User: The target is a PPPDE domain-containing protein from Polyporales.

Target sequence: MSTATPMPEQGRAGLSLPSPINMDWTFPDRDVPLPVYLLVQAPSSPTSSSLAGVGPAQTWRDLHWSLSWQPAEGAWRHVQVDMYDVKTDPAPQPRYVFWGARTTTADAAAEGSAARLELGTLARDERRRVEQMAWEVPVMYPNGEWNCQNWVRGLFERMVEAGLVKQERVDEVVKVAETVHGDLPVP

Starting minibinder sequence: QNSYSSERLLRNHIKMLEKVIPKLERRLAKLPAGSEEAKEVEEKLEEYRTYKRALEEYLEEEANR

Co-folded model of the target and the binder:
């Protein structure tokens, strides 16, 4: 498929699932400048590529990306899409959903983090602008190519256009993220 | 209706709640009874407990389909 198609309501339309937890009251985002990261994490759900070979390295395309910062010790605030496996024939397909920025405990991603790549330091108002921009980044129907990383790249484009981060820094961080899996031991 | 496999995601949310609820319970135990802060913590605890129950019920219903 040469062109991705946007999903209504960034993937939320027609879902019967409860919305995910947001612990922003318990761990409020503090009004101080904070470092903001690209987090590169192992996928939280099985994929064909992660199950395809007993002991092979995952490709960097299989890793989960989020834009994240720590409002408090032991907590993370994430700007990301969540992935659900939809049971379809002949095989399950991913579905991506944006629920807004959400705060969770660090243990949610604890053992699975592969890299934490700093983009810069943003004031709280600037982080709020990023959260607002995220509502404008389309979430696509699955097509075998588009995934959460493409969504995060779309958010980075808006951040650069808004002057919140420089293109050069985004390019540096993305280049490192694309090598994270390639540097892992291959069994 | 489409069937969604969300079990791992929702179980992770339940684990997050299992960690944060005791922290709030301990915070509440240190507060003067009836204080405004105690009331806010009590309200959040009820919200988190209710949400956890809703996730557990959803997972139970999916298991029985």
């Amino acid at each position: 498929m040469s062109t991705a198609t946007p999903m209504p309501e960034q993937g939320r339309a027609g879902l019967s699932l409860p919305s995910p937890i947001n612990m922003d009251w318990t761990f409020p985002d503090r009004d101080v400048p904070l470092p903001v990261y690209l987090l590169v994490q192992a996928p939280s759900s099985p994929t064909s590529s992660s199950l395809a070979g007993v002991g092979p390295a995952q490709t960097w395309r299989d890793l989960h990306w989020s834009l994240s910062w720590q409002p408090a010790e032991g907590a993370w605030r994430h700007v990301q899409v969540d992935m659900y496996d939809v049971k379809t024939d002949p095989a399950p397909q991913p579905r991506y959903v944006f629920w807004g920025a959400r705060t969770t405990t660090a243990d949610a991603a604890a053992e699975g983090s592969a890299a934490r790549l700093e983009l810069g330091t943003l004031a709280r108002d600037e982080r709020r602008r990023v959260e607002q921009m995220a509502w404008e980044v389309p979430v696509m129907y699955p097509n075998g190519e588009w995934n959460c990383q493409n969504w995060v790249r779309g958010l980075f484009e808006r951040m650069v256009e808004a002057g919140l981060v420089k293109q050069e820094r985004v390019d540096e961080v993305v280049k490192v993220a694309e090598t994270v899996h390639g540097d892992l031991p291959v069994p | 209706q489409n069937s969604y496999s969300s079990e791992r995601l929702l179980r992770n949310h339940i684990k997050m709640l299992e960690k944060v609820i005791p922290k709030l319970e301990r915070r509440l135990a240190k507060l003067p009874a009836g204080s405004e802060e105690a009331k806010e913590v009590e309200e959040k605890l009820e919200e988190y407990r209710t949400y956890k129950r809703a996730l557990e019920e959803y997972l139970e219903e999916e298991a029985n389909r």

Advisor: All structures and outcomes here are model predictions, untested by experiment.

User: Does the S5A/Y48F variant of the binder enhance binding to the target?

Advisor: No, it greatly reduces predicted binding. Originally, binder S5 forms a backbone hydrogen bond with target D85, while Y48 lies against target I21 and hydrogen-bonds to T26. Phenylalanine lacks the hydroxyl for that bond, but the variant cannot be placed reliably, and neither swap can be blamed alone. The starting design remains the template for further swaps.

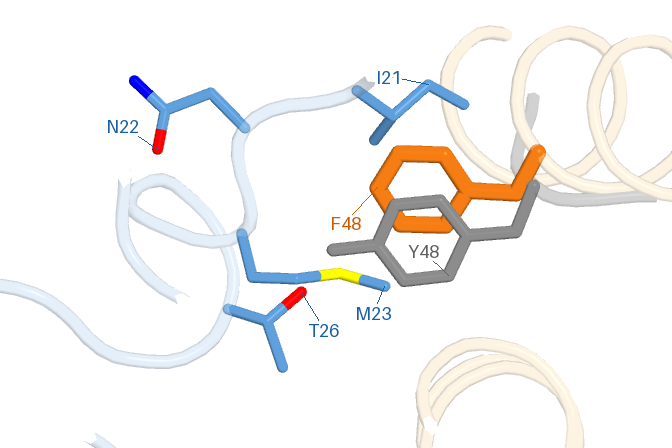
Y48F near target I21, N22, M23 and T26, with the old side chain gray, the new one orange and target residues blue. Throughout, dashed lines are the polar contacts of just the one model drawn; the discussion ignores those that don't recur across predictions.

User: Evaluate how Y58R affects this binder compared with the template.

Advisor: It is predicted to underperform the template, which stays. In the binder's second helix, Y58 rests against target L17 and P18, whereas arginine only grazes them and S16. This nonpolar patch probably suits a ring better than a flexible, charged side chain.

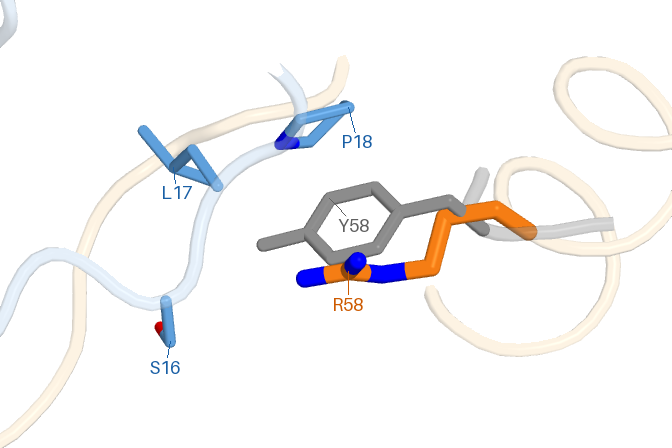
Y58R beside target S16, L17 and P18.

User: Which better describes Y48L: a stronger binder than the template, or a weaker one?

Advisor: A far weaker one in the predictions, so it is dropped. No reliable bound arrangement emerges, and this time position 48 alone is responsible. Leucine, like phenylalanine, cannot reproduce the hydrogen bond to target T26, suggesting that hydrophobicity is not enough here.

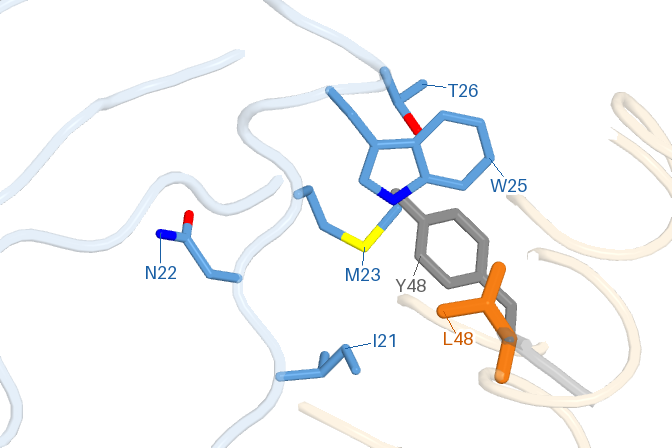
Y48L with target I21, M23, W25 and T26.

User: How does binding shift, if at all, with H13Q?

Advisor: Predicted binding shifts upward. In the first helix, glutamine keeps histidine's contacts with target P20 and I21 and adds a hydrogen bond to the I21 backbone. Its flexible amide probably reaches a polar group that the ring leaves unpaired. H13Q joins the template.

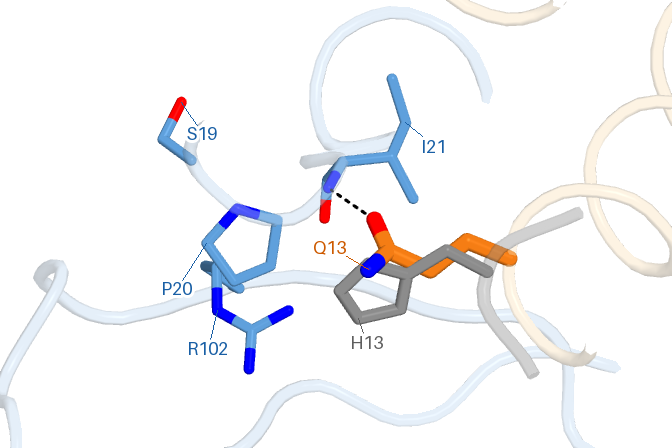
H13Q among target S19, P20, I21 and R102.

User: Gain, loss or no change from K19E/L55Y?

Advisor: A predicted gain, and both swaps carry forward. In the second helix, Y55 retains leucine's contact with target P18 and adds hydrogen bonds to the backbone of S19 and I21. In the first, E19 hydrogen-bonds to target T105 but replaces a salt bridge to D107 with a pairing of like charges.

The binder also moves. Its S6 bonds to the target's D85 backbone and its E62 forms a salt bridge with target K87, while its S3 and Y4 lose contacts. Tyrosine's new bonds plausibly help, but the swaps' effects cannot be separated.

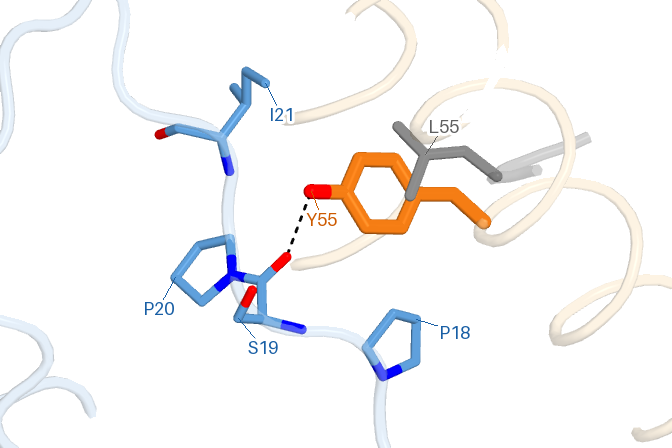
L55Y alongside target P18, S19, P20 and I21.

User: Is S6W/R8M a neutral change as far as binding goes?

Advisor: Yes, roughly neutral as modelled, so the template stays. Early in the first helix, W6 gives up serine's bond to target D85 but touches target P20 and Y84 as well as L17. M8 loses arginine's contact with target S44, and the binder repositions. Added nonpolar contact may offset the losses.

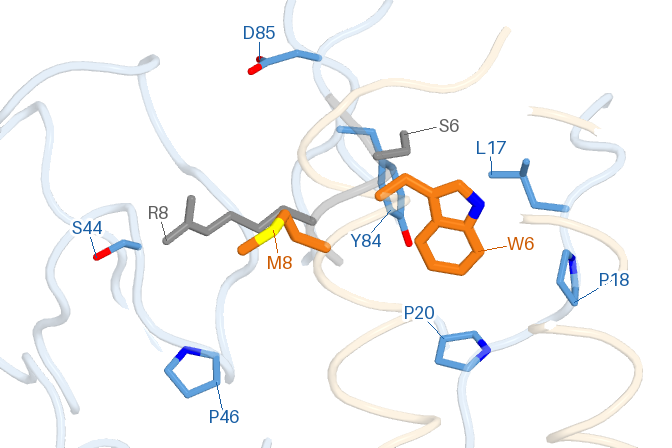
S6W/R8M with target L17, P20, S44, Y84 and D85.

User: Does Q1K/L17I enhance binding?

Advisor: No, predicted binding is essentially unaltered, and neither swap is kept. At the binder's tip, Q1 has no lasting partner and K1 only brushes target D62. In the first helix, I17 keeps leucine's contact with target I21 but loses M23, apparently at little cost.

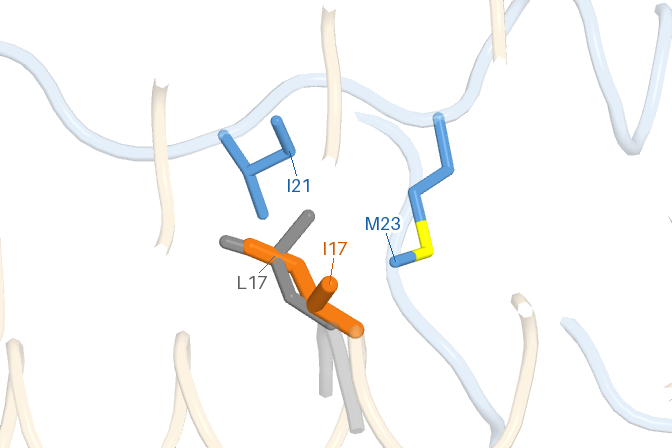
Binder swap L17I near target I21 and M23.

User: Evaluate L24I against the template.

Advisor: It is expected to match the template, which stays. Both side chains merely skim target W25 and T26 from the first helix, so moving the branch point probably matters little. New contacts elsewhere, including a hydrogen bond from binder E40 to target W25, bring no evident benefit.

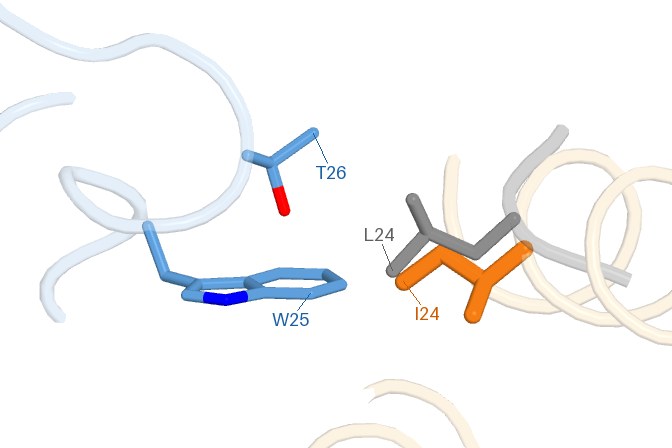
L24I beside target W25 and T26.

User: Is the Y55R variant a stronger binder than the template, or a weaker one?

Advisor: A weaker one, by prediction, so Y55 stays. Arginine still bonds to the target's S19 backbone but loses the bond to I21 and the contact with P18. The binder shifts, breaking the links from its S6, Q13 and E62 to target D85, I21 and K87, respectively. Tyrosine's rigid ring and hydroxyl may help seat the wider interface.

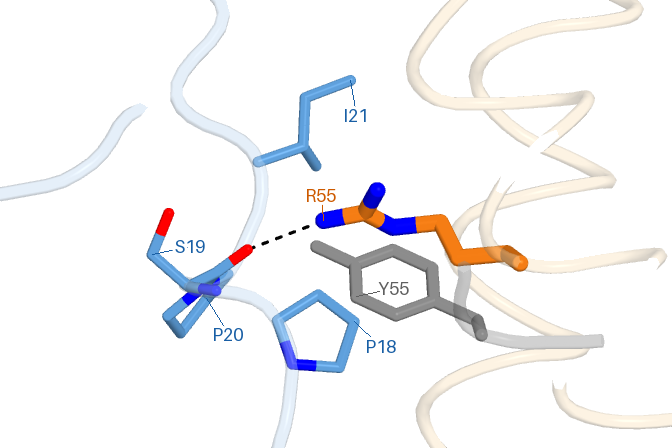
Y55R with target P18, S19, P20 and I21.

User: Can you tell me how binding shifts, if at all, with R8E/E19W?

Advisor: It doesn't shift appreciably in the predictions, and the template is unchanged. Binder E8 has less contact with target S44 than arginine does. W19 lies against target F27 and T105, giving up glutamate's hydrogen bond to T105 but removing the like charge near D107. These effects may cancel.

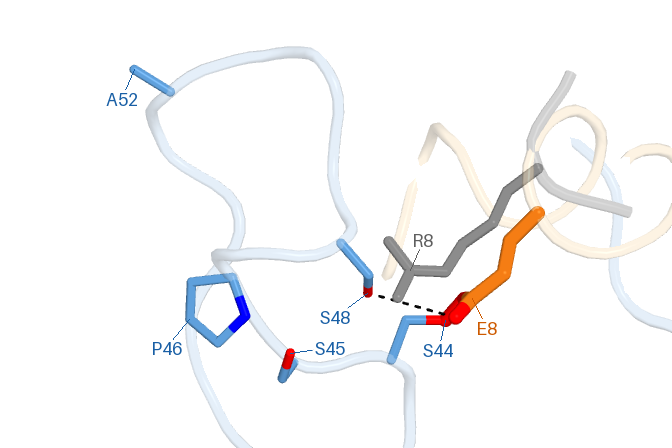
R8E near target S44, S45 and P46.

User: Gain, loss or no change from A54L?

Advisor: No real change is predicted, so A54 stays. Leucine reaches from the second helix to settle against target P18, which alanine hardly meets. However, the binder moves, losing its S6 bond to target D85 and its E62 salt bridge to target K87, which may offset the closer fit.

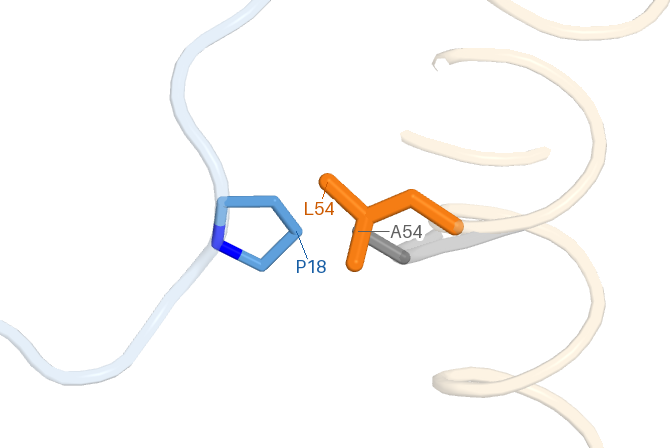
A54L next to target P18.

User: Is S6I/R8L neutral for binding?

Advisor: Yes, about neutral as computed, and the template stays. Binder I6 keeps contact with target L17 and adds Y84, but loses serine's bond to D85. Binder L8 lets go of target S44, and the salt bridge to target K87 also disappears. Again, nonpolar contact seems only to replace what is lost.

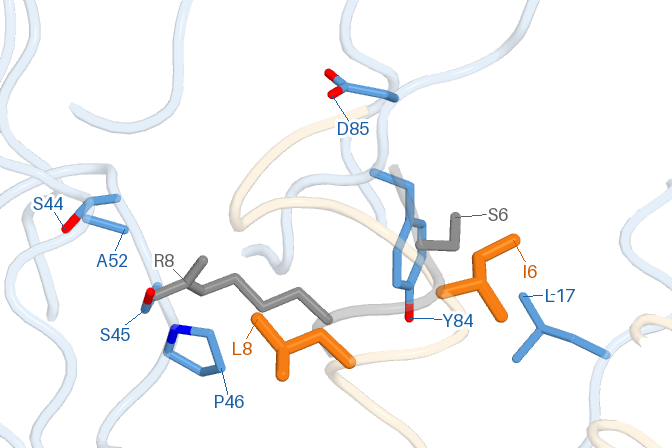
S6I/R8L with target L17, S44, Y84 and D85.

User: Does Q1E enhance binding?

Advisor: No, modelled binding is about the same, so Q1 stays. Neither residue engages the target steadily from this terminal loop, which probably explains why the added charge matters so little.

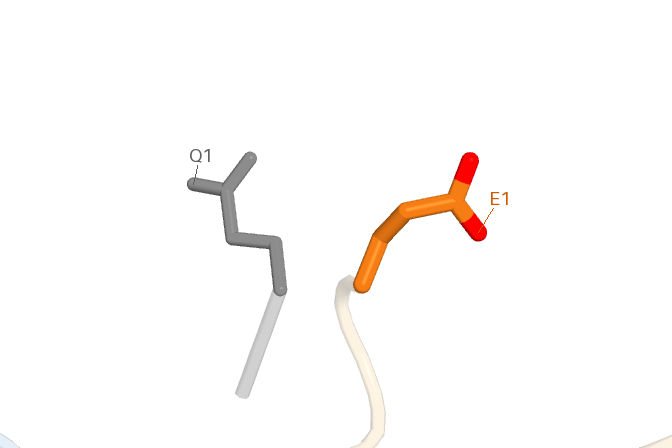
Q1E, with the old binder overlaid on the new pose and no target residue near enough to draw.

User: Evaluate how R27E/V41L compares with the template.

Advisor: It is predicted to match the template and is not kept. In the first helix, E27 loses arginine's faint contact with target W25. In the second, L41 sits against that ring just as valine does, so the larger side chain seems to add little.

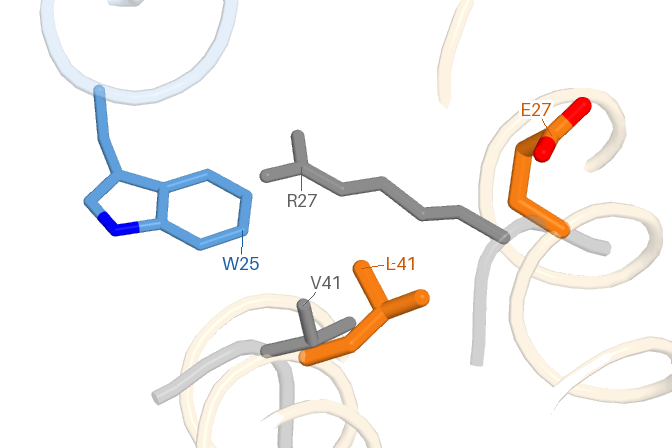
R27E/V41L around target W25.

User: Which better describes S6T/L10Y: stronger than the template, or weaker?

Advisor: Stronger, according to the predictions, and both swaps are kept. Binder L10 has no stable partner, whereas Y10 reaches from the first helix to target P18 and Y84 and hydrogen-bonds to the P18 backbone. T6 loses serine's contact with target L17 but keeps the bond to the D85 backbone, and also bonds to D85 through its own backbone.

Nearby, binder Y4 gains a backbone bond to target D85 and binder S5 meets target M83, although binder R65 approaches the like-charged target K87. Tyrosine filling unused space is a plausible explanation, but neither swap is tried alone.

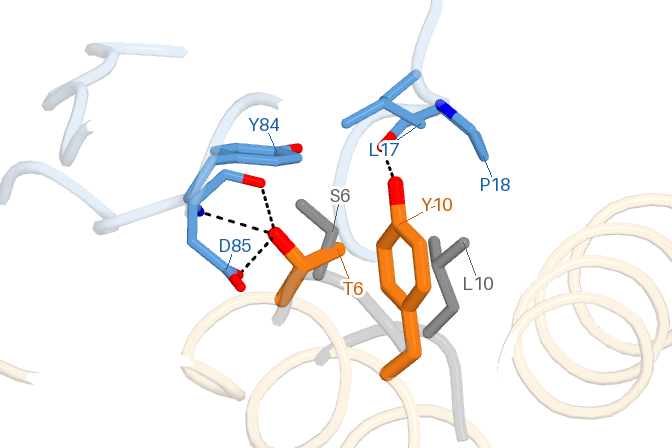
S6T/L10Y among target L17, P18, Y84 and D85.

User: Which design is best overall?

Advisor: The one carrying S6T/L10Y/H13Q/K19E/L55Y, which is predicted to bind far better than the start.

Its sequence is: QNSYSTERLYRNQIKMLEEVIPKLERRLAKLPAGSEEAKEVEEKLEEYRTYKRAYEEYLEEEANR

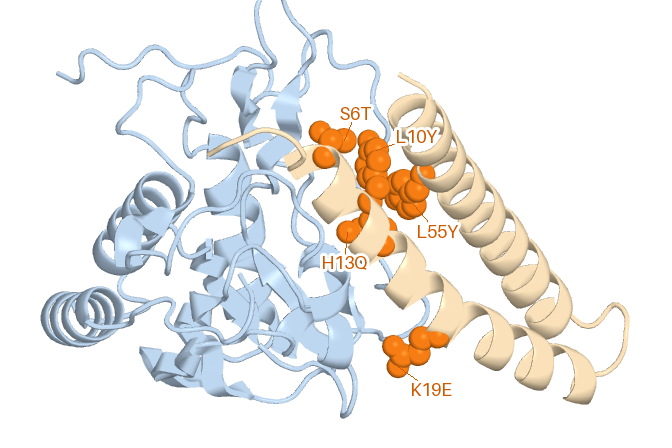
The final complex, with the target pale blue, the binder pale orange and side chains that differ from the start as orange spheres.

User: What does this target want from a binder?

Advisor: The predictions favor side chains that cover the target's loop from L17 to F27 while hydrogen-bonding to it, especially to its backbone. On the binder, that means glutamine at 13 and tyrosines at 48 and 55, plus a ring at 58 for nonpolar contact. Tyrosine at 10 and threonine at 6 are favored as a pair, engaging target P18, Y84 and D85. Binder M16, L17 and V20 supply hydrophobic contact around target M23, though their individual importance is not isolated.

The predictions argue against leucine at 48, possibly phenylalanine too, and against arginine at 55 or 58. The swaps tried at binder positions 1, 8, 24, 27, 41 and 54 offer no computed advantage, nor do the variants that trade a hydrogen bond for hydrophobic bulk at 6 or 19.